A threonine on a loop of this bacterial histidine kinase sits where both chains of the starting antibody Fv meet the target. The heavy chain hydrogen-bonds to it, while aromatic rings of the light chain rest against it.

Target sequence: MSVNELDKLIKDIVVLATELKNKFTHEVSAPVNYACIFAQKQEEYEDLIRAAARLDTVIMEMTNGLLFELAGIETMSGTLKLLKIRQPDPTRPERGYADFTVADFSGFKQAYLNKTGFKLIVRPQLKMEMIELM

Starting Fv: VH: EVQLVQSGAEVKKPGESLKISCKGSGYSLKYQWIGWVRQMPGKGLEWMGIINVDDSDTRYSPSFQGQVTISADKSISTAYLQWSSLKASDTAMYYCARDDWEEGSLDFWGQGTLVTVSS VL: DIQMTQSPSSLSASVGDRVTITCRASQSVYNQLNWYQQKPGKAPKLLIYAASSLFSGVPSRFSGSGSGTDFTLTISSLQPEDFATYYCQQNQSLPLTFGQGTKVEVK

Predicted starting complex, target first:
């Protein structure tokens, strides 16, 4: 897999995630802060890791993949600087996802958490909360 | 590869101070959260608290707040667990473990440090 | 604090048995539930995260299920290396809490 093919895959994931965010929320200008690629097979995982290593440096081995800090990839929702490449997981058939920064998270939580498809994820030891839209 | 190496076993008397260490190796400290877990002899696991090694942001379990000090030295990628005055009830195995900020799991563990406090 | 109660506290089993361990939270932890294995004198090892996701290198005979308050760890065919103590742990709310453990012993 070439660096250009990886760049296109990342941008395509951010486009789809942005379209989903804009369809189901009012947060149309929330910037991307993170993207994740789900490898579908072990061979693809290794190819993606090799391509990503040519872009920038692995900054952390994580529970289910590798985290990369990028110099910056321009996407429709801002500059992406953080990328995870995730090992294959049969329970997660999607190609990837992106996270977005919401300026008023408390208001966002109150408005959307009761709606179907929104799920609260907390990391209280890190003072961090996230809401996932499926 | 993430690896956590803890300092060696300690035999202490009540009233003595102690500082044990957990040295991590990895690519970046920015996301390195290290938790501490106590296991008293023959008992289960107890979460004591957590620290970010890069900025020393620290959280304690209420059961351990004021009983121990969790600290870090980012220049050597090391987290510490410290007592100012040990008690016999502090006799336990102490583990450090990495908390994956995204999944919230303790995915890499140190080998443990046995602390024995007796007269 | 969220209390995590494991059942049973111990069990005796033979190689080849299907083993089921349950974990109940005193309030909903959604899918924020991890399972660990600990052998005597060794550090715990992560088996399952996010209730049902298998950690890298863990044999497929281990599986996790459940959400909310009721969770199950299953070993489909017990192997000799699986005699150990198993802990569930919630990461939904501070303080993070473990179950009391389930010891799986040879029958």
């Amino acid at each position: 897999m070439s660096v250009n093919e990886l760049d296109k895959l990342i941008k395509d994931i951010v486009v789809l995630a942005t379209e989903l965010k804009n369809k189901f929320t009012h947060e149309v200008s929330a910037p991307v802060n993170y993207a994740c690629i789900f490898a579908q097979k072990q061979e693809e995982y290794e190819d993606l890791i090799r391509a990503a290593a040519r872009l920038d440096t692995v900054i952390m081995e994580m529970t289910n993949g590798l985290l990369f800090e990028l110099a910056g990839i321009e996407t429709m929702s801002g500059t992406l600087k953080l990328l995870k490449i995730r090992q294959p997981d049969p329970t997660r058939p999607e190609r990837g996802y992106a996270d977005f920064t919401v300026a008023d998270f408390s208001g966002f939580k109150q408005a959307y958490l009761n709606k179907t498809g929104f799920k609260l994820i907390v990391r209280p030891q890190l003072k961090m909360e996230m809401i996932e839209l499926m | 590869e993430v690896q956590l190496v803890q300092s060696g076993a300690e035999v202490k008397k009540p009233g003595e101070s102690l500082k044990i260490s957990c040295k991590g190796s990895g690519y970046s400290l920015k996301y390195q959260w290290i938790g501490w877990v106590r296991q008293m002899p023959g008992k289960g696991l107890e979460w004591m608290g957590i620290i970010n090694v890069d900025d020393s942001d620290t959280r304690y379990s209420p059961s351990f707040q004021g009983q121990v000090t969790i600290s870090a030295d980012k220049s050597i990628s090391t987290a510490y667990l410290q007592w100012s005055s040990l008690k016999a009830s502090d006799t336990a195995m102490y583990y450090c473990a990495r908390d994956d900020w995204e999944e919230g799991s303790l995915d890499f563990w140190g080998q443990g440090t046995l602390v024995t406090v007796s007269s | 604090d969220i209390q995590m109660t494991q059942s049973p506290s111990s069990l005796s089993a033979s190689v080849g048995d299907r083993v089921t361990i349950t974990c109940r939270a005193s309030q909903s932890v959604y899918n924020q539930l991890n399972w660990y294995q600990q052998k005597p004198g060794k550090a715990p090892k992560l088996l399952i995260y996010a209730a049902s996701s298998l950690f890298s290198g863990v044999p497929s005979r281990f599986s996790g299920s459940g959400s909310g308050t009721d969770f199950t760890l299953t070993i489909s065919s017990l192997q000799p290396e699986d005699f150990a103590t198993y802990y569930c742990q919630q990461n939904q709310s501070l303080p993070l809490t473990f179950g009391q453990g389930t010891k799986v012993e040879v029958k």

None of these antibodies has been made or assayed, and all structures and binding effects are predictions. Residues are numbered sequentially along each chain, not by an antibody scheme. Antibody residues are marked heavy or light, and each mutant is compared with the reference, the best design so far.

## Heavy E102T + light F55R

Heavy E102, in CDR-H3, forms a salt bridge with target K84 and hydrogen-bonds to target Y34 and Y97. Light F55, in CDR-L2, lies against that loop threonine, target T63.

The calculation favors the pair, which becomes the reference. Heavy T102 packs against target Y34 and hydrogen-bonds to K84, while neighboring heavy E103 picks up the salt bridge. Light R55 only grazes target T63. One glutamate may be enough for this lysine, though neither mutation can be credited alone.

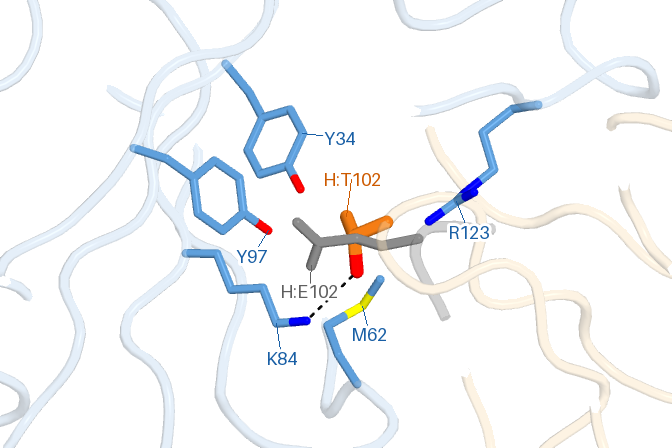
Heavy E102T, with the old side chain in gray, the new one in orange, and target Y34, K84, Y97 and R123 in blue. Only one of the repeated predictions is pictured each time, with dashes for its possible hydrogen bonds; the discussion ignores those that don't recur across predictions.

## Light N91K

In CDR-L3, light N91 brushes target V122, R123 and P124. Lysine leaves predicted binding about the same, so the reference stays. Its positive charge lands near target R123, an unlikely partner for it.

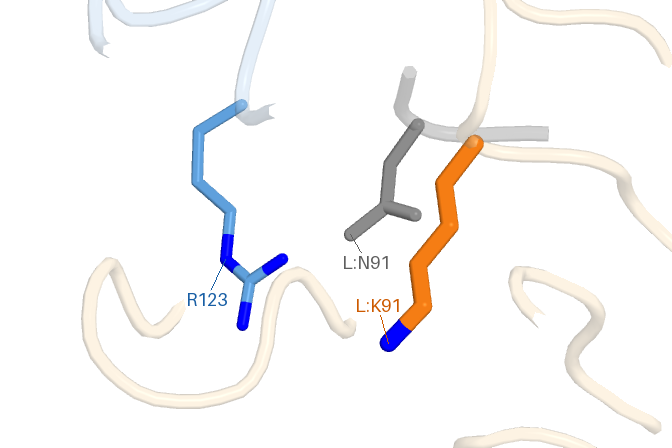
Light N91K beside target R123.

## Heavy W101M + light Y30A

Heavy W101 nestles against target Y34, L82 and L126, and its backbone hydrogen-bonds to target R123. Light Y30, in CDR-L1, just reaches target L113.

This mutant is predicted to bind worse and is dropped. Neither new residue can be placed reliably. Losing the broad tryptophan ring from a hydrophobic patch is a plausible cause, but the alanine may contribute.

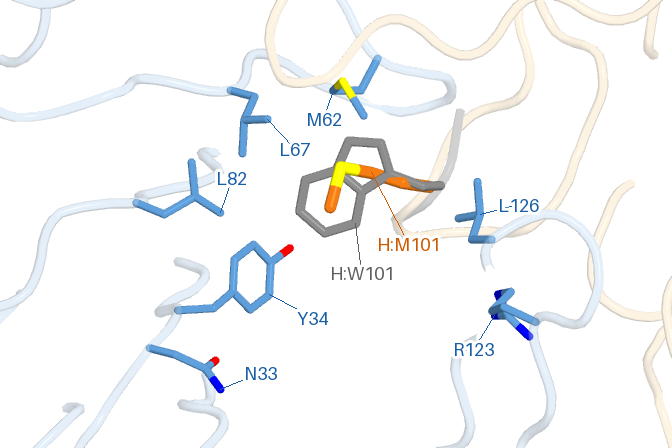
Heavy W101M among target Y34, M62, L82, R123 and L126.

## Light L96R

Light L96, in CDR-L3, makes glancing contact with target P124 and Q125. The predicted effect of arginine is neutral, and leucine stays. Light R96 hydrogen-bonds to the backbone of target V122 but also approaches target R123, so repulsion may cancel the gain.

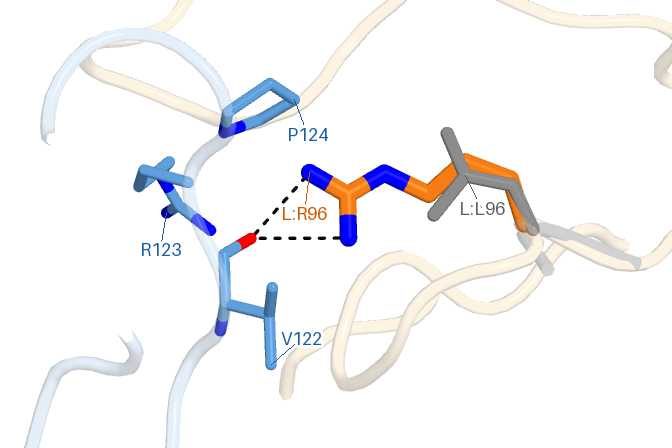
Light L96R near target V122, R123 and P124, with the old binder laid onto the new pose.

## Heavy W33F + light Q92A

Heavy W33, in CDR-H1, leans on target L126, and light Q92, in CDR-L3, on target V122. The calculation shows no real preference, and the reference holds. Heavy F33 touches target L126 and M128, while light A92 only skims target P124. Packing gained on one chain may balance packing lost on the other.

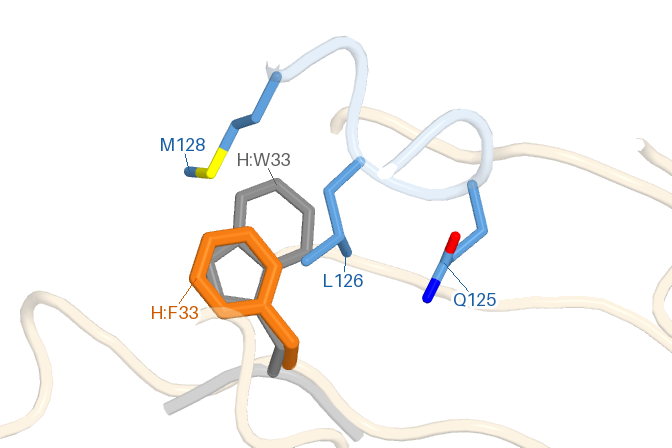
Heavy W33F with target Q125, L126 and M128.

## Heavy D99F

Heavy D99, in CDR-H3, sits against target Q125 and hydrogen-bonds to it. Phenylalanine is predicted to stabilize the complex and is carried forward.

The contacts do not explain this, since the ring finds no consistent target partner in this model. One possibility is that burying the aspartate's charge costs more than its hydrogen bond returns.

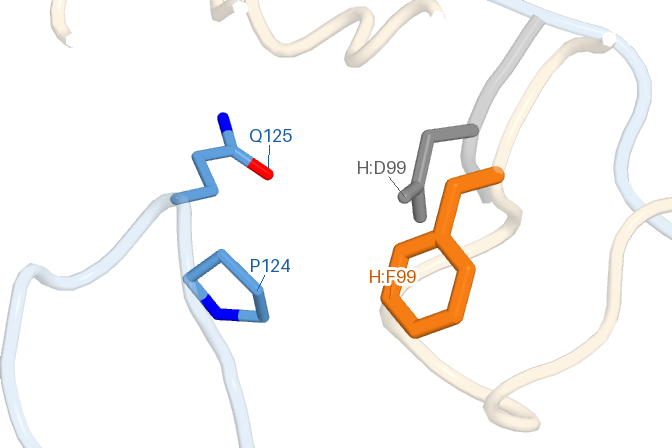
Heavy D99F next to target P124 and Q125.

## Heavy D107H

Heavy D107, late in CDR-H3, hydrogen-bonds to both the side chain and backbone of target T63. Predicted binding hardly moves with histidine, so aspartate remains. The ring lies against target M62 and T63, apparently trading hydrogen bonds for packing of similar worth.

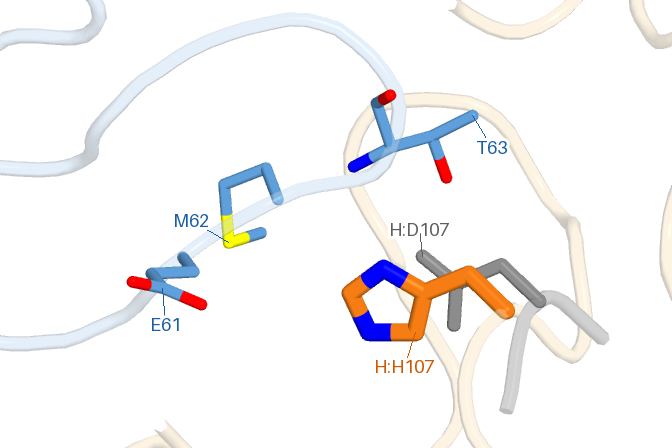
Heavy D107H alongside target E61, M62 and T63.

## Heavy Y31F

Heavy Y31, in CDR-H1, rests on target I59 and L82. Removing its hydroxyl makes no clear difference to the prediction, and the reference is unchanged. Heavy F31 contacts target M60, L67, E69 and L82, suggesting that the ring alone serves here.

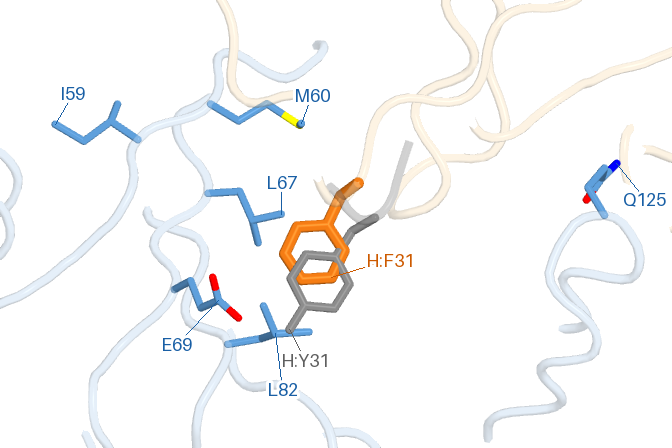
Heavy Y31F amid target I59, M60, L67, E69 and L82.

## Light Y49L

The framework residue light Y49 presses against target T63 and N64, hydrogen-bonding to the latter. The leucine mutant is predicted to bind better and becomes the reference.

Light L49 still touches target T63, but both this position and heavy E103 let go of target N64. Meanwhile, heavy E103 gains packing with target T63, light Q32 meets target I121, and light S52 hydrogen-bonds to target T91. The smaller side chain may let its surroundings settle more closely onto the target.

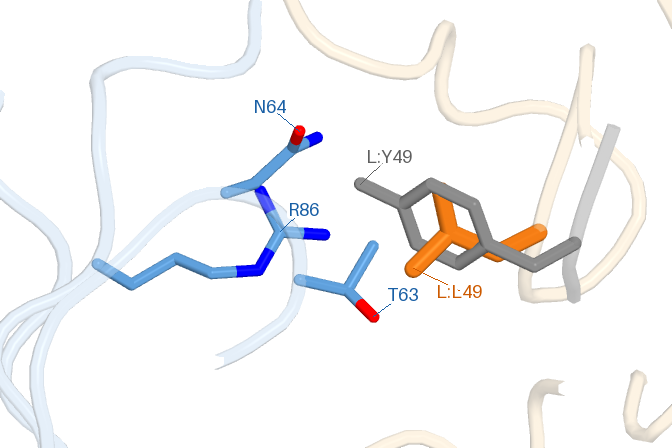
Light Y49L with target T63, N64 and R86.

## Light S53P + light L54S

In CDR-L2, light S53 hydrogen-bonds to target D89 and T91, and the backbone of light L54 to target N64. The predicted effect is negative, and the pair is discarded.

Light P53 merely rests on target T91, light S54 has no lasting contact, and light S52 also loses its hold on that threonine. Proline lacks a hydroxyl and constrains the backbone, which could undo this polar network, although the two mutations are not separated.

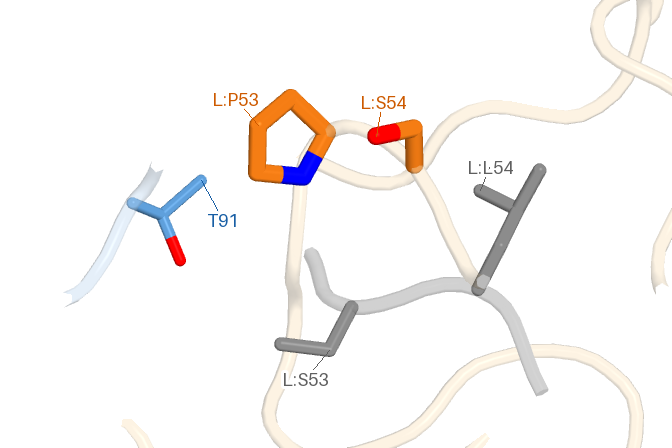
Light S53P + light L54S near target T91, with the old binder laid onto the new pose.

## Heavy D57E + heavy S105G

Heavy D57, in CDR-H2, touches target K127, while heavy S105, in CDR-H3, hydrogen-bonds to target T63. The calculation puts the mutant level with the reference, and neither mutation is kept. Heavy E57 preserves the lysine contact, whereas heavy G105 loses the hydrogen bond, which may be dispensable with other partners surrounding target T63.

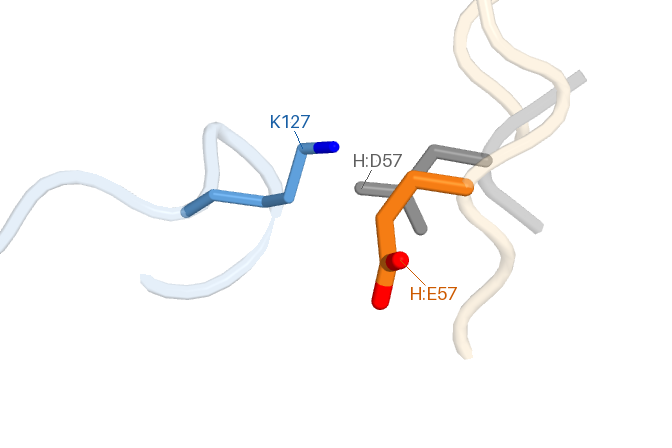
Heavy D57E beside target K127.

## Light Y30I

In the current reference, light Y30 lies against target L113. Isoleucine is predicted to bind about equally well and is not adopted. It makes only faint contact with target L120, so the tyrosine's packing probably contributes little.

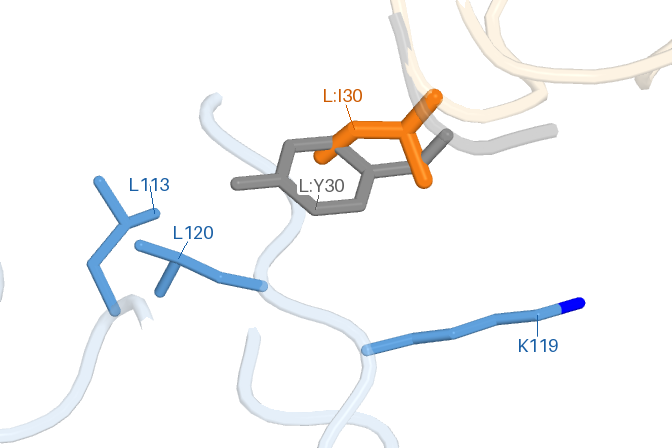
Light Y30I with target L113, K119 and L120.

## Heavy S28T

Heavy S28, in CDR-H1, grazes target M60. Threonine has essentially no predicted effect, leaving the reference in place. It packs against target V58, a contact that may be too peripheral to matter.

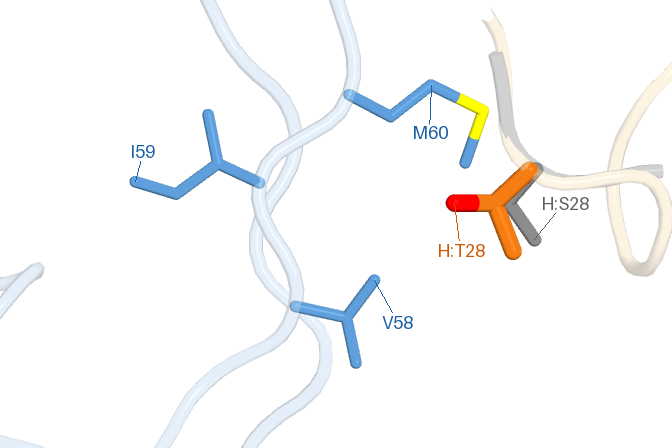
Heavy S28T along target V58, I59 and M60.

## Light Y30D

Here an acid replaces the light Y30 ring that rests on target L113. The calculation neither favors nor disfavors it, and tyrosine stays. Light D30 has no stable partner, while elsewhere heavy D57 gains a salt bridge with target K127. As with isoleucine, the result suggests a tolerant position.

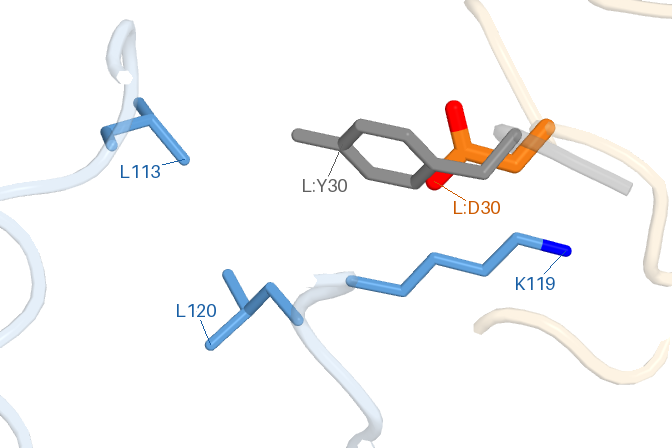
Light Y30D with target L113, K119 and L120.

## The resulting design

The best design is heavy E102T + heavy D99F + light Y49L + light F55R, which is predicted to bind far better than the start. Its interface is modelled with confidence, and in this model heavy F99 does touch target L126.

Final Fv: VH: EVQLVQSGAEVKKPGESLKISCKGSGYSLKYQWIGWVRQMPGKGLEWMGIINVDDSDTRYSPSFQGQVTISADKSISTAYLQWSSLKASDTAMYYCARFDWTEGSLDFWGQGTLVTVSS VL: DIQMTQSPSSLSASVGDRVTITCRASQSVYNQLNWYQQKPGKAPKLLILAASSLRSGVPSRFSGSGSGTDFTLTISSLQPEDFATYYCQQNQSLPLTFGQGTKVEVK

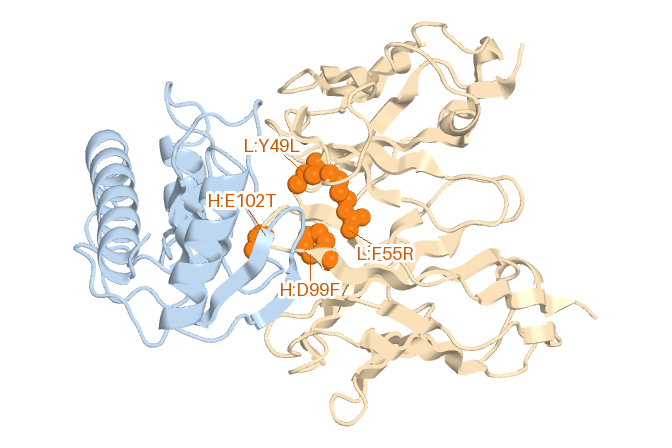
The whole final complex, with the target in pale blue, the binder in pale orange, and side chains that differ from the start as orange spheres.

## What this target wants

The predictions favor an interface built around CDR-H3. Its hydrophobic side places heavy W101 against target Y34, M62 and L82, with phenylalanine preferred over aspartate at heavy 99. Its polar side pairs heavy E103 with target K84 and R86, and heavy D100 with target T63. Threonine at heavy 102 is favored too, at least together with light R55.

On the light chain, the calculation prefers leucine to tyrosine at position 49, along with small hydrogen-bonding serines at 52 and 53 facing the target's D89 and T91 loop. Light 30 accepts varied side chains, and heavy 28 and 31 tolerate conservative swaps.

The combinations to avoid are those that trim heavy W101 and light Y30 together or disrupt the CDR-L2 hydrogen bonds. Adding positive charge near target R123 brings no predicted gain.